Biochemist: The target is a DUF1255 family protein from Bacteroidota. Its site consists mostly of beta strands, met by a strand, two helices and a long loop of a 65-residue minibinder.

Target: MFKLRRYHGDRVQSLTYEQNGEAASVGIMSPGEYEFGAMEKETTTVCSGEIAVKVGNETEWKTYKKGETFVVPSHTNFKMKVTGMSTYFCKYGE

Starting binder: PLKPRRRAVGSSESEEKEEDLPGLSADSLLRSLARILRRAGVSPEATAAIVRDAAPYVRRLFALN

Predicted structure:
Amino acid sequence: MFKLRRYHGDRVQSLTYEQNGEAASVGIMSPGEYEFGAMEKETTTVCSGEIAVKVGNETEWKTYKKGETFVVPSHTNFKMKVTGMSTYFCKYGE
Amino acid sequence: PLKPRRRAVGSSESEEKEEDLPGLSADSLLRSLARILRRAGVSPEATAAIVRDAAPYVRRLFALN
């Protein structure tokens, strides 16, 4: 089952797939700065472009490039900032 | 209704929207990504490059079975 989800209007969109209790999504981000809350742990790999991230109470942006991975703990807010169209792959859960 | 795995924070005009899309395959997911990119104004050439870079990850998603 795929679910199309739109955030901040259409500036962030994702297609989420769930099978056998596991869930993952592929998403696309237009230039901008966005804040999200992760309900489950998120393990995210940048597919294209670059994504700057602040997790929880972190004060410094860390930039991740194609092929690099970052983790957001469950029940944690995080910010993402992109200056060009960027895509990612996100696995949910432990 | 199901609680989303990720929620948006701090935007009154940016309501989260959700739509069920049954019956997708890896190829159909990649076509959907291309449509999203084109609707966002990404050029055909850049769209193809982004889809190419995403394809191994999309195929990995379907291989998690």

Structural biologist: All structures and mutation effects here are inferred from computer predictions, not measured. Each round is compared with the parent sequence, the best design so far.

Biochemist: What does E19R do in the binder's strand?

Structural biologist: It ranks lower. Glu19 makes a backbone hydrogen bond with target Leu4, while the variant cannot be placed reliably. Charge reversal near target Arg6 may be responsible.

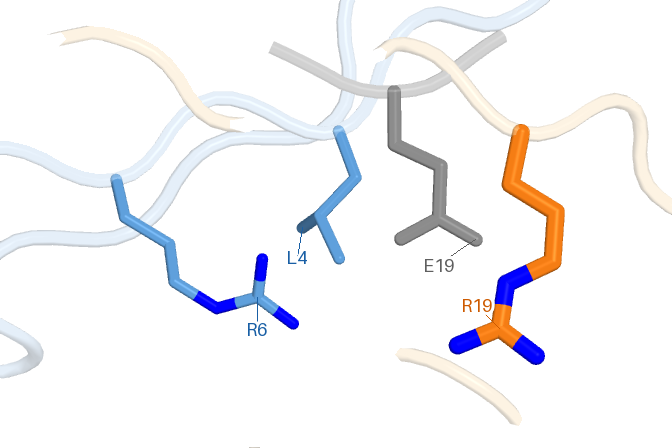
E19R overlaid on the earlier pose, with the old side chain gray, the new one orange, and target Leu4 and Arg6 blue. These views use one predicted model apiece and draw its polar contacts as dashes; only those that persist from model to model count as bonds in the text.

Biochemist: And I50M, in the second helix?

Structural biologist: It is predicted to bind far better and becomes the parent sequence. Met50 keeps isoleucine's contacts with target Ser48 and Thr87 and adds Met85, probably because it is longer and more flexible. The first helix also gains packing against target Leu15 and Val26.

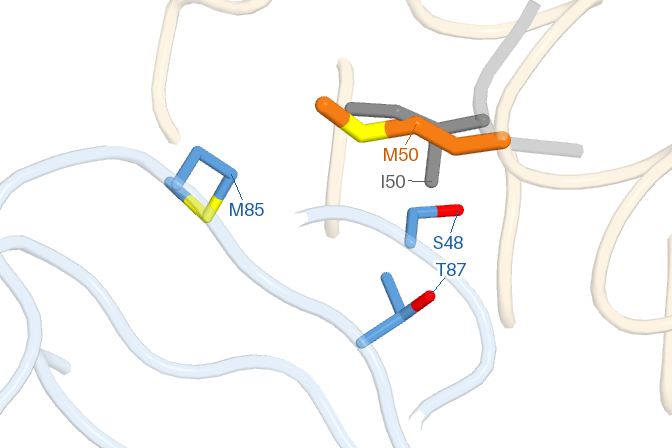
I50M beside target Ser48, Met85 and Thr87.

Biochemist: What about L21Q in the strand with L33F in the first helix?

Structural biologist: The ranking is about level, so neither is kept. Gln21 preserves the backbone bond to target Phe2. Phe33 spreads from target Val26 onto Leu15, Gly27, Ile28 and Thr87, but losses elsewhere, including a salt bridge to target Lys3, may offset that.

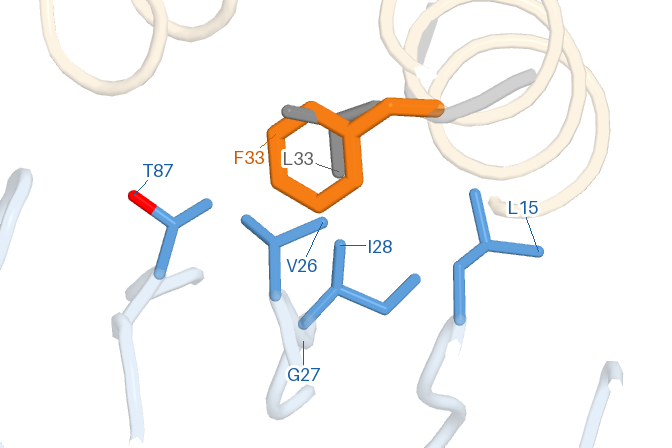
L33F among target Leu15, Val26, Gly27, Ile28 and Thr87.

Biochemist: D20K in the strand, with G23V in the following loop?

Structural biologist: That pair is predicted to bind far worse. Lysine replaces Asp20's salt bridge to target Lys3 with a like charge. Val23 touches target Phe2 but lacks glycine's backbone bond to target Met1.

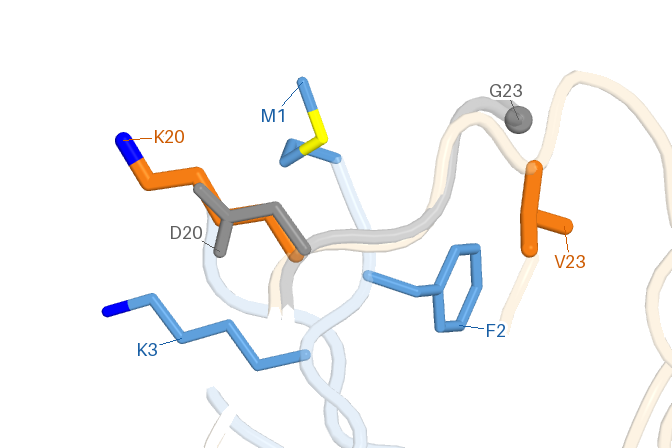
D20K and G23V near target Met1, Phe2 and Lys3.

Biochemist: How do P4R in the long loop and Y57D in the second helix fare?

Structural biologist: They rank far lower, with no dependable pose. Pro4 lies against target Arg5, and Tyr57 covers target Thr45, Cys47 and Phe89. A short, charged aspartate plausibly suits that largely nonpolar patch poorly, though this round cannot separate the mutations.

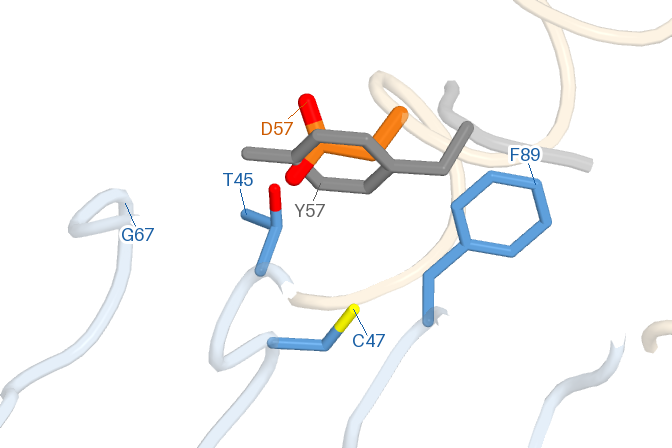
Y57D with target Thr45, Cys47, Gly67 and Phe89.

Biochemist: S28L and S32L, both in the first helix?

Structural biologist: Together they are predicted to be harmful. Ser28 grazes target Phe2 and Ser32 rests on target Leu15, whereas neither leucine finds a lasting contact. The extra bulk may fit poorly here.

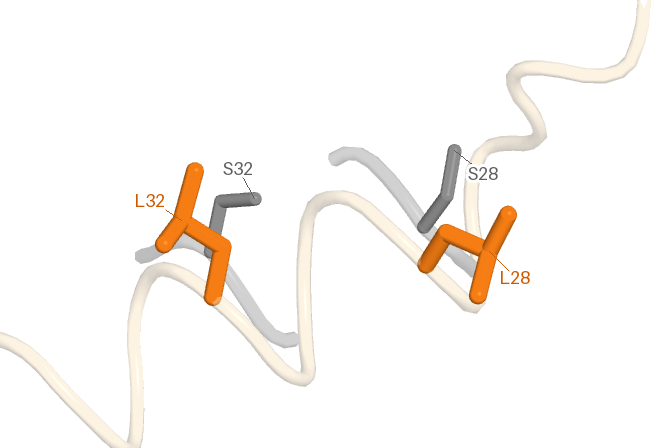
S28L and S32L, with the old binder overlaid on the new pose.

Biochemist: What does G23V do alone?

Structural biologist: It ranks lower. It again trades the backbone bond to target Met1 for contact with Phe2, so the loop may need glycine's flexibility. The larger drop alongside D20K suggests that the charge reversal does its own damage.

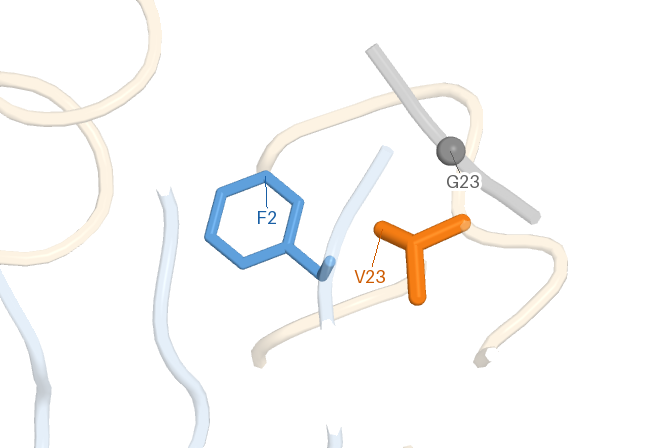
G23V next to target Phe2.

Biochemist: And L24S in that loop, with L61W in the second helix?

Structural biologist: This variant is predicted to bind better, and both mutations carry forward. Position 24 only brushes the target either way. Leu61 touches target Tyr17 and Ala24, while tryptophan's broad ring also reaches Glu18, Glu22, Ala23 and Phe89. That coverage could explain the gain, but neither mutation is isolated here.

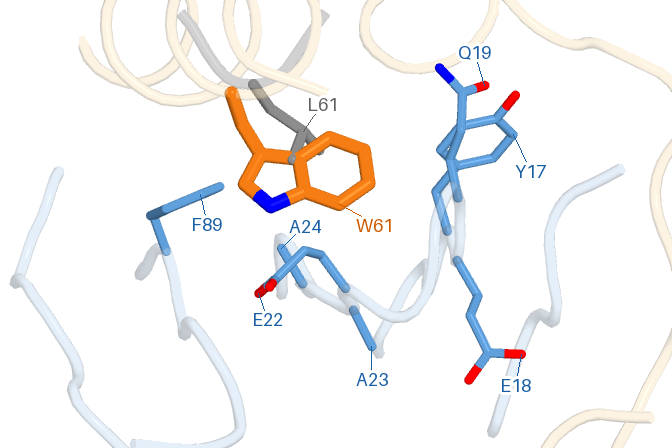
L61W against target Tyr17, Glu18, Gln19, Glu22, Ala23, Ala24 and Phe89.

Biochemist: What about K17L in the strand, plus D53M, Y57R and F62M in the second helix?

Structural biologist: The set ranks far lower. Met53 gives up aspartate's hydrogen bond to target Ser48 and salt bridge to Lys66. Arg57 loses target Cys47 and brings charge to tyrosine's patch. Leu17 and Met62 keep the earlier backbone bond and packing, respectively, so they seem less likely culprits.

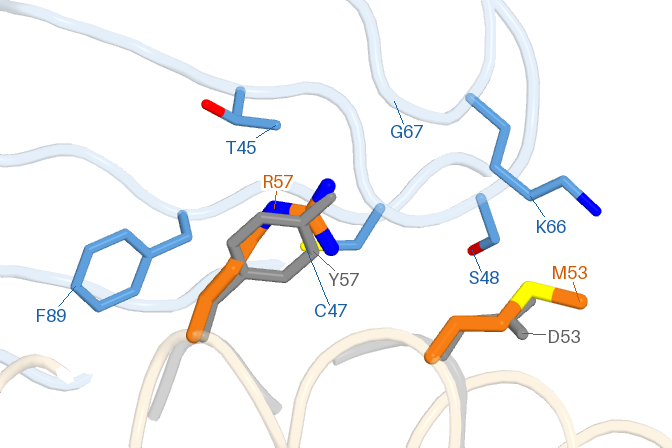
Y57R and D53M with target Thr45, Cys47, Ser48, Lys66 and Phe89.

Biochemist: R5N, in the long loop?

Structural biologist: It is predicted to be harmless, but brings no gain and is not kept. Arg5 forms a salt bridge with target Glu18 and a backbone bond with Met39, while asparagine hardly reaches the target. Those contacts appear dispensable.

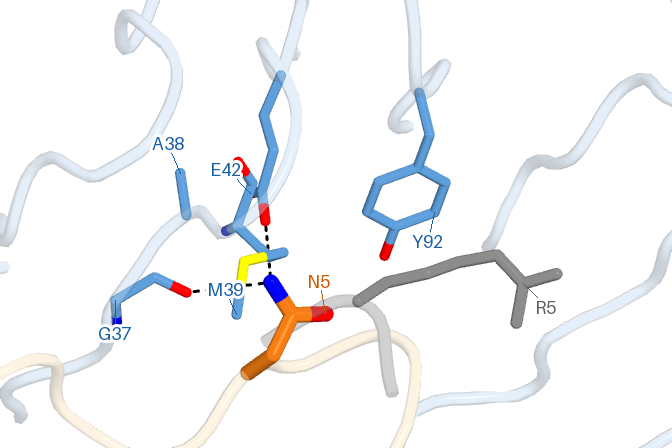
R5N near target Gly37, Met39 and Tyr92, with the old binder overlaid on the new pose.

Biochemist: Then L2H, R6N and E15H in that loop, with L29V in the first helix?

Structural biologist: The combination is predicted to be helpful and becomes the parent sequence. Asn6 abandons arginine's contacts with target Phe36, Glu42, Phe78 and Tyr88. Binder Pro1 takes over those aromatic rings, and position 2 leaves target Lys3 to hydrogen-bond with Glu42 through its backbone. Val29 swaps target Val26 for Tyr17, and His15 stays peripheral. The loop may sit more favorably, but no single mutation can take the credit.

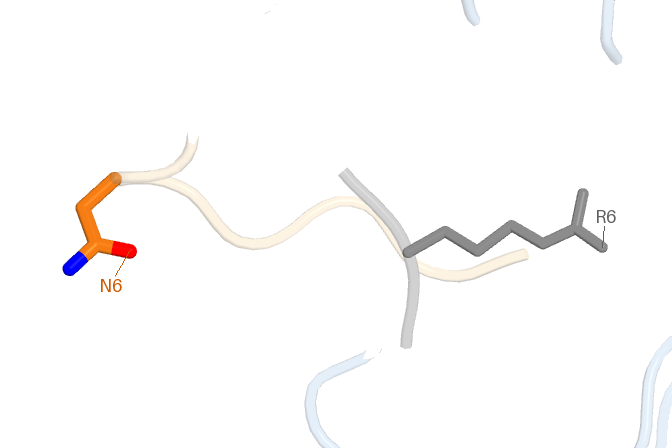
R6N, with the old binder overlaid on the new pose.

Biochemist: E13Q in the long loop, together with F62V?

Structural biologist: They are predicted to bind worse. Position 13 has no stable target contact before or after. Phe62 leans on target Tyr17, which valine seems too short to reach.

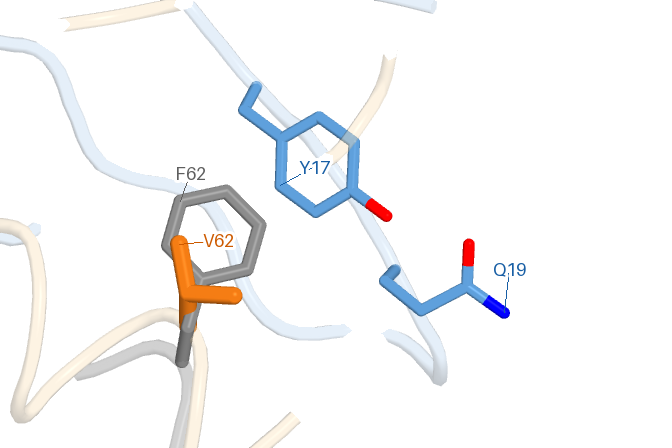
F62V near target Tyr17 and Gln19.

Biochemist: How about V58Y in the second helix?

Structural biologist: It ranks lower. Valine touches target Val26, while tyrosine adds packing and hydrogen bonds to the target backbone at Leu15, Tyr17 and Ala24. Those gains don't explain the drop, though binder Val29, Ile36 and Trp61 lose contacts, hinting at crowding.

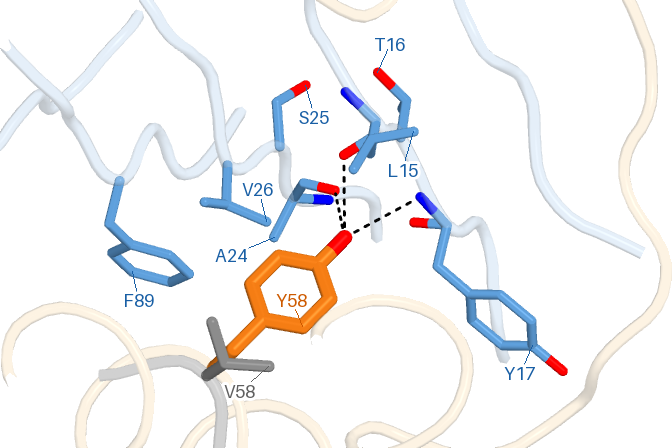
V58Y among target Leu15, Tyr17, Ala24, Val26 and Phe89.

Biochemist: K17I and L21A in the strand, A40I in the first helix and V42L just beyond it?

Structural biologist: These are predicted to be harmful, and the pose shifts. The strand loses backbone bonds to target Arg6 and Phe2, and the small Ala21 misses target Leu4. Ile40 and Leu42 both touch target Met85, apparently without making up for the lost strand pairing.

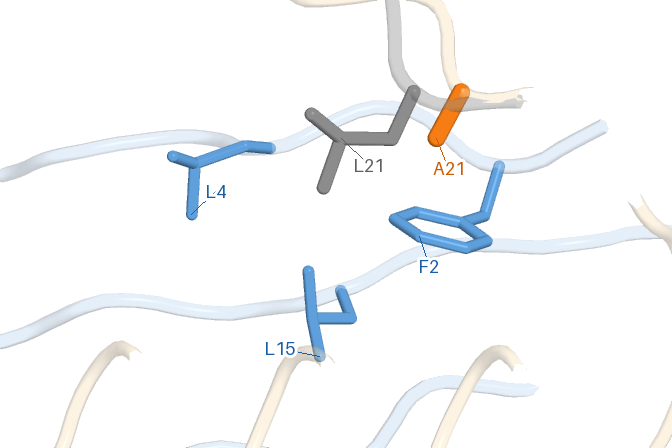
L21A with target Phe2, Leu4 and Leu15.

Biochemist: P4R, V9I, E13D and H15E, all in the long loop?

Structural biologist: The ranking hardly moves, so the parent sequence stays. These positions make little or no target contact either way. Tolerance of P4R here points toward Y57D as the earlier problem, although the surrounding sequence differs.

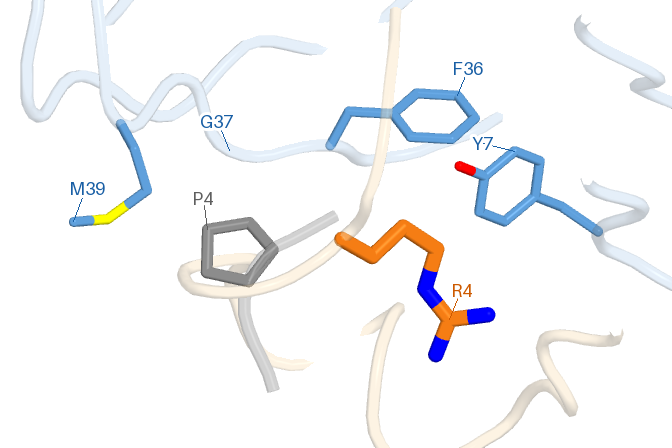
P4R near target Tyr7, Phe36, Gly37 and Met39.

Biochemist: And W61M?

Structural biologist: It is predicted to bind worse. Methionine retains target Tyr17, Ala24 and Phe89 but loses Glu18, Gln19, Glu22 and Ala23, and binder Asn65 loses its hydrogen bonds to target Gln19 and Asn20. This supports a role for tryptophan's broad ring.

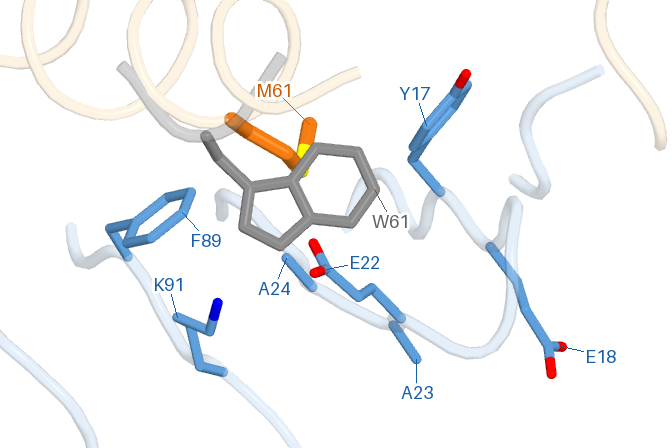
W61M beside target Tyr17, Glu18, Glu22, Ala23, Ala24 and Phe89.

Biochemist: Which design ranks highest overall?

Structural biologist: The one from round eleven, carrying L2H, R6N, E15H, L24S, L29V, I50M and L61W. It is predicted to bind far better than the start, with a confidently modelled interface.

Final binder: PHKPRNRAVGSSESHEKEEDLPGSSADSVLRSLARILRRAGVSPEATAAMVRDAAPYVRRWFALN

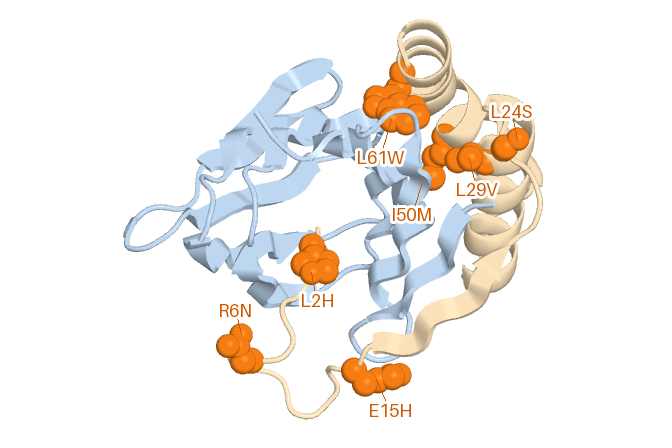
The final complex, with the target pale blue, the binder pale orange and side chains that differ from the start as orange spheres.

Biochemist: So what does this target want from a binder?

Structural biologist: The predictions favor a strand at binder positions 17 to 21 paired with the target's first strand, with acidic Glu19 and Asp20 facing target Arg6 and Lys3, followed by Leu21 and a flexible Gly23. They favor nonpolar helical packing, with Val29, Leu33, Ile36 and Leu37 over target Leu15 and Ile28, a long Met50 reaching target Met85, and aromatic Tyr57, Trp61 and Phe62 around target Phe89 and Tyr17. Acidic Asp53 complements target Lys66.

Much of the long loop tolerates change. The predictions argue against reversing the strand's acidic charges, putting charge at 57 or shrinking 61 and 62, and against enlarging 58, or 28 and 32 together.